# Designing a nanobody against Rpo5

The target was the archaeal DNA-directed RNA polymerase subunit Rpo5.

Target sequence: MAEEAKKVDVLKHFLVPQHQILTKEEAQKLLETYNISPLQLPVILATDPVVKTIGAKPGDIIKITRKGKLGQTFYYRRVV

Starting nanobody, numbered sequentially along the chain: EVQLVESGGGLVQAGGSLRLSCVASGIALPFHELAWYRQPPGNERDWVATIYPGGIDYADSVKGRFTVSRDNAKNTLYLQMNSLEPEDTATYYCWDEDNKIWGQGTLVTVSS

A model of the two together, with the target as the first chain:
Amino acid sequence: MAEEAKKVDVLKHFLVPQHQILTKEEAQKLLETYNISPLQLPVILATDPVVKTIGAKPGDIIKITRKGKLGQTFYYRRVV
Amino acid sequence: EVQLVESGGGLVQAGGSLRLSCVASGIALPFHELAWYRQPPGNERDWVATIYPGGIDYADSVKGRFTVSRDNAKNTLYLQMNSLEPEDTATYYCWDEDNKIWGQGTLVTVSS
Repeated sequence: MAEEAKKVDVLKHFLVPQHQILTKEEAQKLLETYNISPLQLPVILATDPVVKTIGAKPGDIIKITRKGKLGQTFYYRRVV
Repeated sequence: EVQLVESGGGLVQAGGSLRLSCVASGIALPFHELAWYRQPPGNERDWVATIYPGGIDYADSVKGRFTVSRDNAKNTLYLQMNSLEPEDTATYYCWDEDNKIWGQGTLVTVSS
């Protein structure tokens, strides 16, 4: 109960967009779709509090889902 | 190495149009936050427009006259400037917010 409520509070804290670590397959599909290398993506530091919380490591690609006036958008960052 | 190279500036009469280009290398344009700025002679750089994955924002002074677009196949950002006025005279710069990189700028002169 307490751990579940704490986990829900952190993940549902207002203004924190959802961060997901892409699987190897998802990352490959992203890179192939846009014909790019990971080095061409913007970066996010491994020391970022959300990156630490989700357990992302340098080299991972994370998908950030933001909600705006016009609906959902996806941002991608390479952890460094 | 990340580079931004602007082109397309020139001399144009008031009421005219120009399209500026910013060719990027080392980045994937759709994933970056990019902006156009301009520096009028003797003044500081002013924000013009920003394009990011979620959309495009414009300064009030250019809304309805300027349009930002990009061509991902050419890795090029564009600024279409219509209904140009003398106060639009400036050096226009491309900016990559994610890498903190400026281009060299391209001069636009609008005459009466």

Every structure and every change in binding that follows came from computation, with nothing measured at the bench.

## 1. P30V

We begin in the nanobody's CDR1, where P30V ranked lower than the parent sequence. Proline and valine both lay against Y34 on a target helix, so the contacts did not explain the drop. Perhaps the proline ring helped shape the loop.

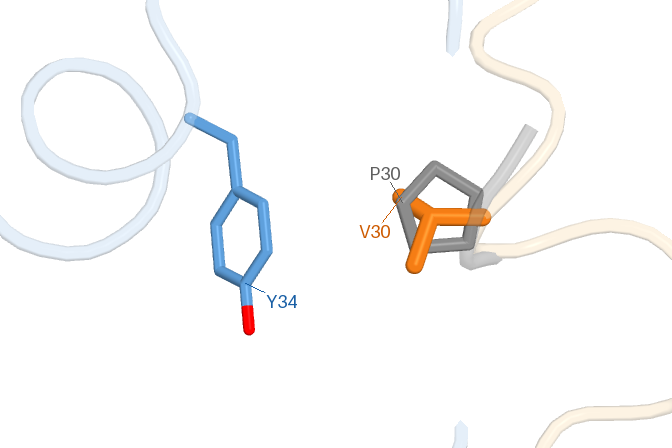
P30V beside target Y34, with the old side chain in gray, the new one in orange and the target's residues in blue. Here and below, any dashes link polar atoms that lie close in one sampled model; the discussion ignores those that don't recur across predictions.

## 2. A28T

With A28T, also in CDR1, computed binding went down sharply. Alanine had nestled against the target's I36 and Q40, its backbone hydrogen-bonded to that of Q40. The mutant could not be placed reliably. Where two backbones come so close, there may be little room for a branched side chain.

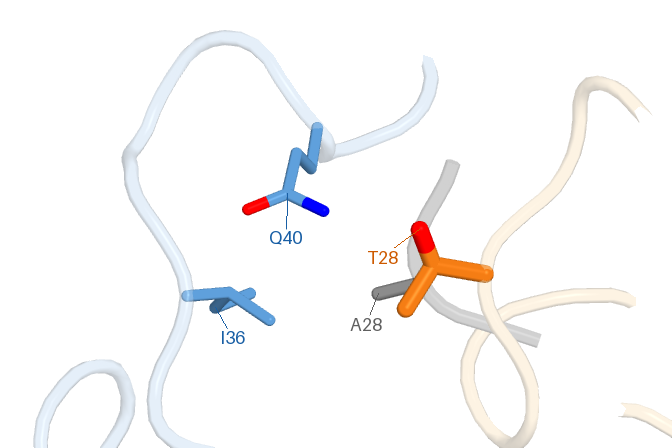
A28T with target I36 and Q40.

## 3. Y52F

Over in CDR2, Y52F was predicted to be neutral, and the parent sequence stayed. Either ring only grazed Y75 on a target strand. The replacement removed just a hydroxyl, which apparently contributed little.

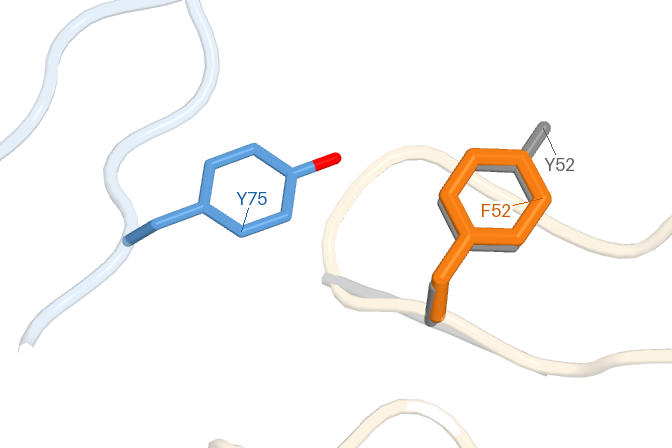
Y52F near target Y75.

## 4. I27H

Back in CDR1, the I27H mutant scored far below the parent sequence. Isoleucine had only brushed the target's Q40, yet histidine left the docking uncertain. So faint a contact hardly accounts for that; the hydrophobic side chain may have been supporting the loop itself.

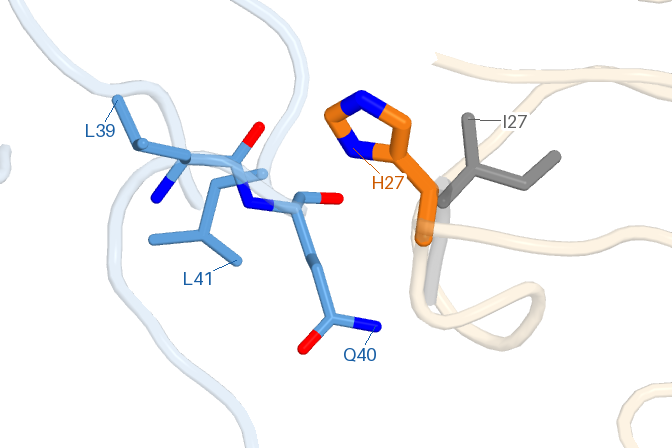
I27H laid onto the earlier design's pose, with target L39, Q40 and L41.

## 5. G26L

Next door, G26L was predicted to be beneficial, and this mutant became the parent sequence. Like glycine, leucine merely skimmed the target's helical residues L39 and Q40, so no new contact explained the gain. One possibility is that giving up glycine's flexibility steadied CDR1.

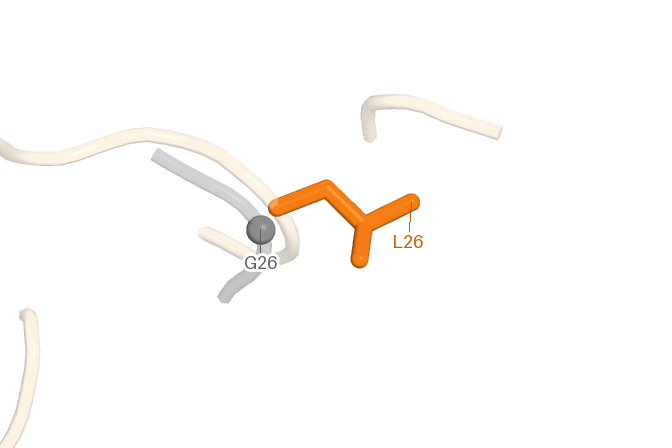
G26L, with no target residue close enough to be drawn.

## 6. L26I

At the same position, L26I sent computed binding up, and isoleucine was carried forward. Leucine's glancing contacts gave way to a backbone hydrogen bond to the target's Q40. Isoleucine branches closer to the main chain than leucine does, which may have favored a conformation suited to that bond.

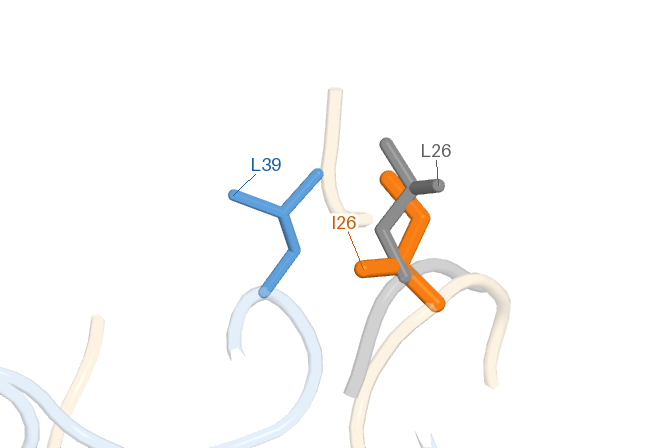
L26I beside target L39.

## 7. D57N

In CDR2, D57N ranked much lower than the parent sequence. Aspartate had formed a salt bridge with K69 in a target loop, whereas asparagine kept no stable contact with the target. Notice that the two side chains are nearly the same size, which points to the negative charge as the useful feature.

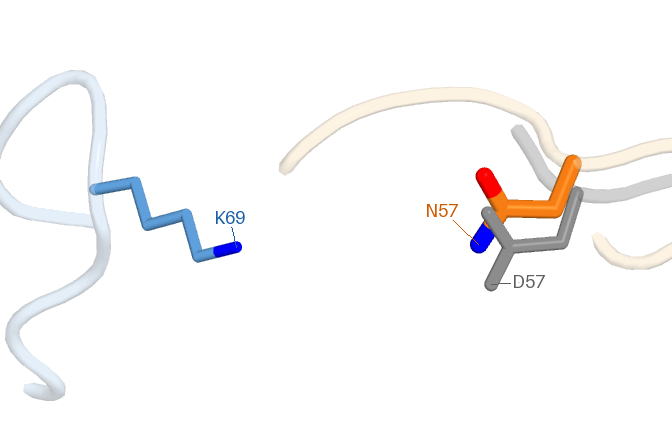
D57N with target K69.

## 8. H32K

The CDR1 replacement H32K was predicted to be strongly deleterious. Histidine had rested on the target's loop residues L41 and P42, and with lysine no dependable arrangement emerged. A flexible, charged chain was probably a poor substitute for a flat ring on this nonpolar patch.

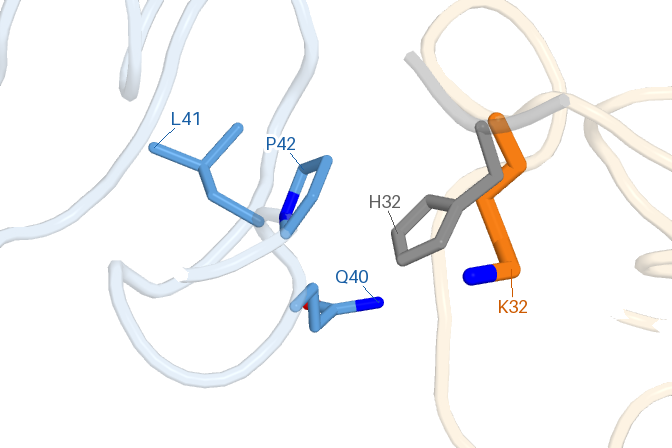
H32K laid onto the earlier design's pose, with target Q40, L41 and P42.

## 9. H32F

H32F scored above the parent sequence and took its place, joining I26. Phenylalanine kept histidine's contacts with the target's L41 and P42 and also reached Q40. Set this beside the lysine mutant, and the patch seemed to prefer a ring, especially a hydrophobic one.

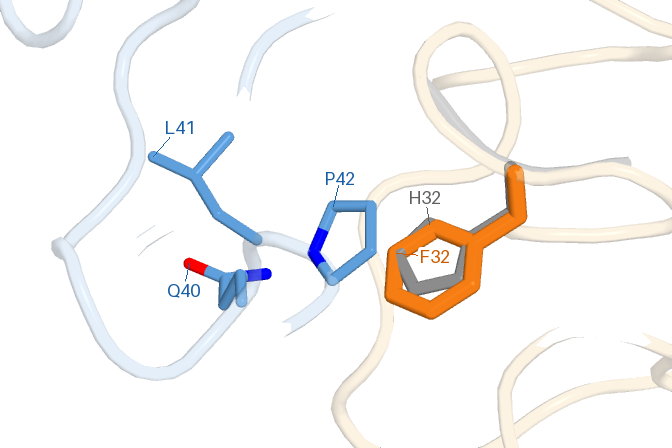
H32F with target Q40, L41 and P42.

## 10. A28V

Computed binding went down steeply with A28V in CDR1. Alanine's close fit to the target's I36 and Q40, backbone hydrogen bond included, gave way to an unresolved placement. Valine is shaped like threonine but has no hydroxyl, so their shared bulk and branching were a likelier problem than polarity.

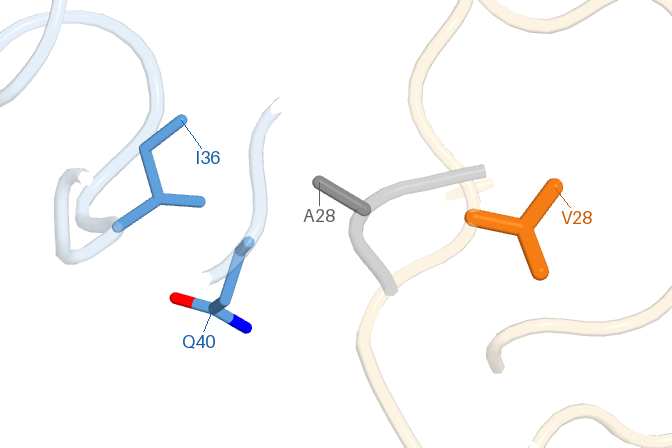
A28V with target I36 and Q40.

## 11. P53I

Returning to CDR2, we saw P53I rank far lower than the parent sequence. Proline had leaned on the target's Y75, while the mutant had no trustworthy binding geometry. Isoleucine is hydrophobic too, but it lacks the ring that restrains the backbone, and that restraint may have mattered.

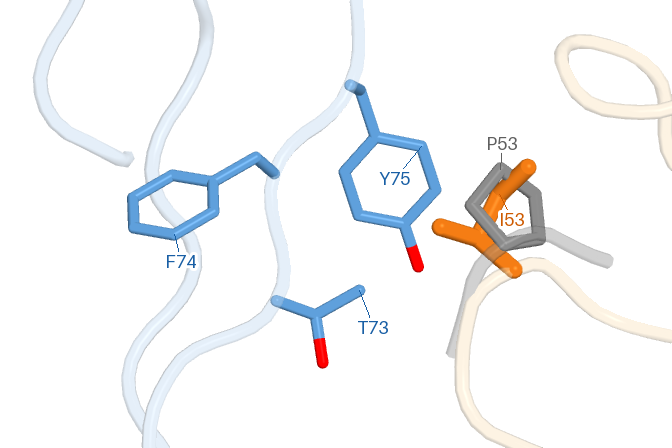
P53I with target T73, F74 and Y75.

## 12. Y52S

One residue earlier, Y52S was predicted to be highly deleterious. In the current parent sequence, tyrosine made only marginal contact with the target's K69 and Y75, yet serine left the complex poorly defined. Recall that phenylalanine had been tolerated here. The aromatic ring thus seemed to matter, possibly as a brace for the neighboring loops.

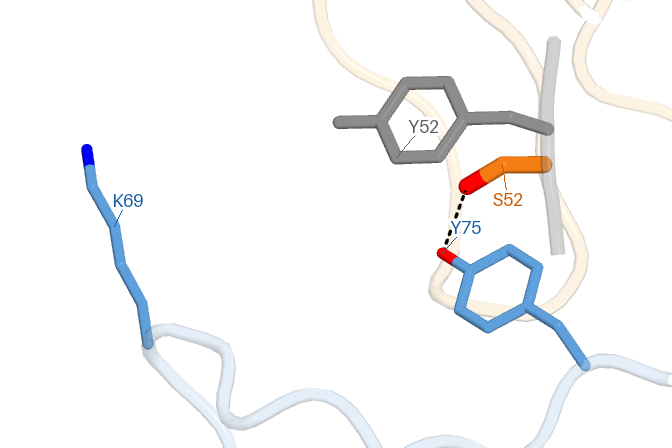
Y52S with target K69 and Y75.

## 13. P53F

The P53F mutant also scored far below the parent sequence. Proline's contact with the target's Y75 was exchanged for a complex that could not be modelled with confidence. Phenylalanine can stack on tyrosine in principle, but like isoleucine it probably could not reproduce proline's compact, constrained shape.

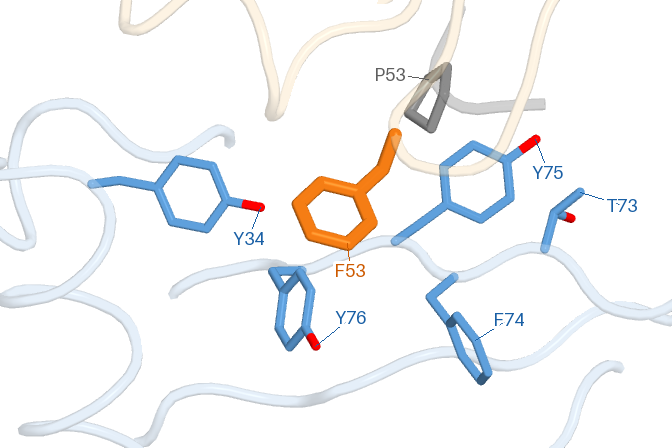
P53F with target Y34, T73, F74, Y75 and Y76.

## 14. F31P

In CDR1, F31P brought computed binding down heavily. Phenylalanine had occupied a hydrophobic site formed by the target's L30, Y34, I36, L41, P42 and Y76, where helix, loop and strand met. With proline, the nanobody's position became doubtful. Its small ring presumably could not fill that site, and it may also have distorted the loop.

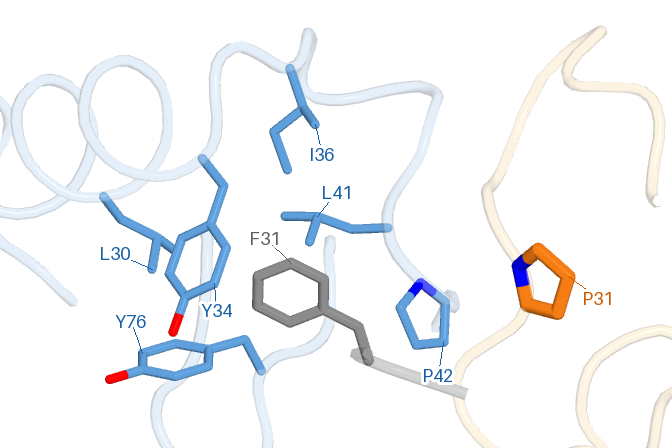
F31P laid onto the earlier design's pose, with target L30, Y34, I36, L41, P42 and Y76.

## 15. P53A

P53A in CDR2 ranked much lower than the parent sequence. Alanine still touched the target's Y75, but elsewhere the nanobody's A28 lost its packing against Q40, and D98 in CDR3 lost its packing against P42. Small and large replacements had now both fared badly, suggesting that proline helped orient the whole binding face.

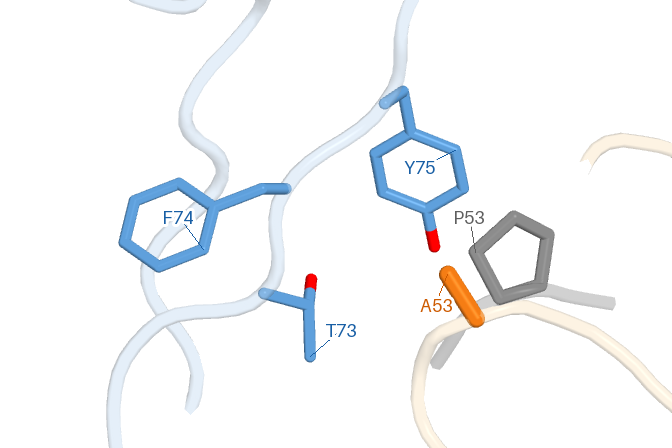
P53A with target T73, F74 and Y75.

## 16. F31I

With F31I in CDR1, the mutant scored far below the parent sequence. Phenylalanine had spanned the target's site from L30 and Y34 across to P42 and Y76, whereas isoleucine gave no convincing docked structure. Taken with the proline result, this suggested that hydrophobicity alone was insufficient and that the site needed a broad aromatic ring.

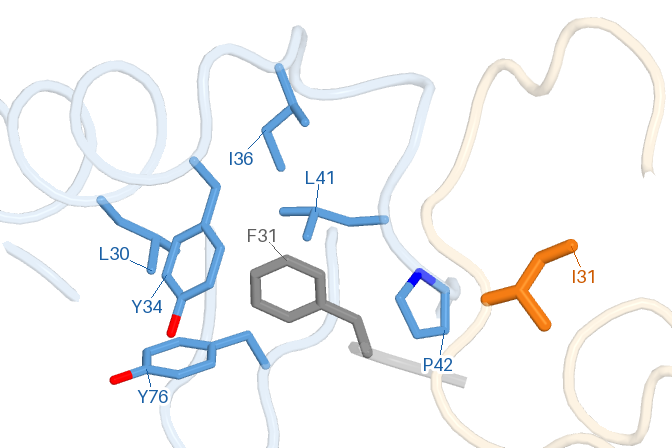
F31I laid onto the earlier design's pose, with target L30, Y34, I36, L41, P42 and Y76.

## What the predictions favored

The best design came from mutant 9 and carried G26I, reached by way of leucine, together with H32F. It ranked far higher than the starting nanobody, although its predicted interface was only moderately confident.

Final sequence: EVQLVESGGGLVQAGGSLRLSCVASIIALPFFELAWYRQPPGNERDWVATIYPGGIDYADSVKGRFTVSRDNAKNTLYLQMNSLEPEDTATYYCWDEDNKIWGQGTLVTVSS

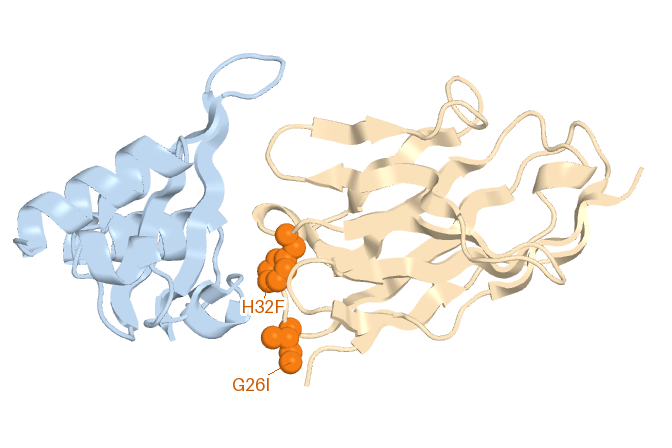
The final complex, with the target in pale blue, the nanobody in pale orange and the side chains that differ from the start as orange spheres.

So what did Rpo5 want from a binder? In CDR1, the predictions favored phenylalanine at 31 to fill the hydrophobic site, and another at 32 to cover the target's Q40, L41 and P42. They favored a small alanine at 28 and isoleucine at 26, both making backbone hydrogen bonds to Q40. The nanobody's I27 and P30 were best left alone, though each was tested only once.

In CDR2, they favored an aromatic ring at 52, proline at 53 against the target's Y75, and a negative charge at 57 opposite K69. In CDR3, D98 touched the target's P42 and formed a salt bridge with R77, but it was never varied.

The changes to avoid, by these predictions, were branched side chains at 28, smaller nonaromatic ones at 31 or 52, lysine at 32, giving up the proline at 53, and neutralizing the charge at 57.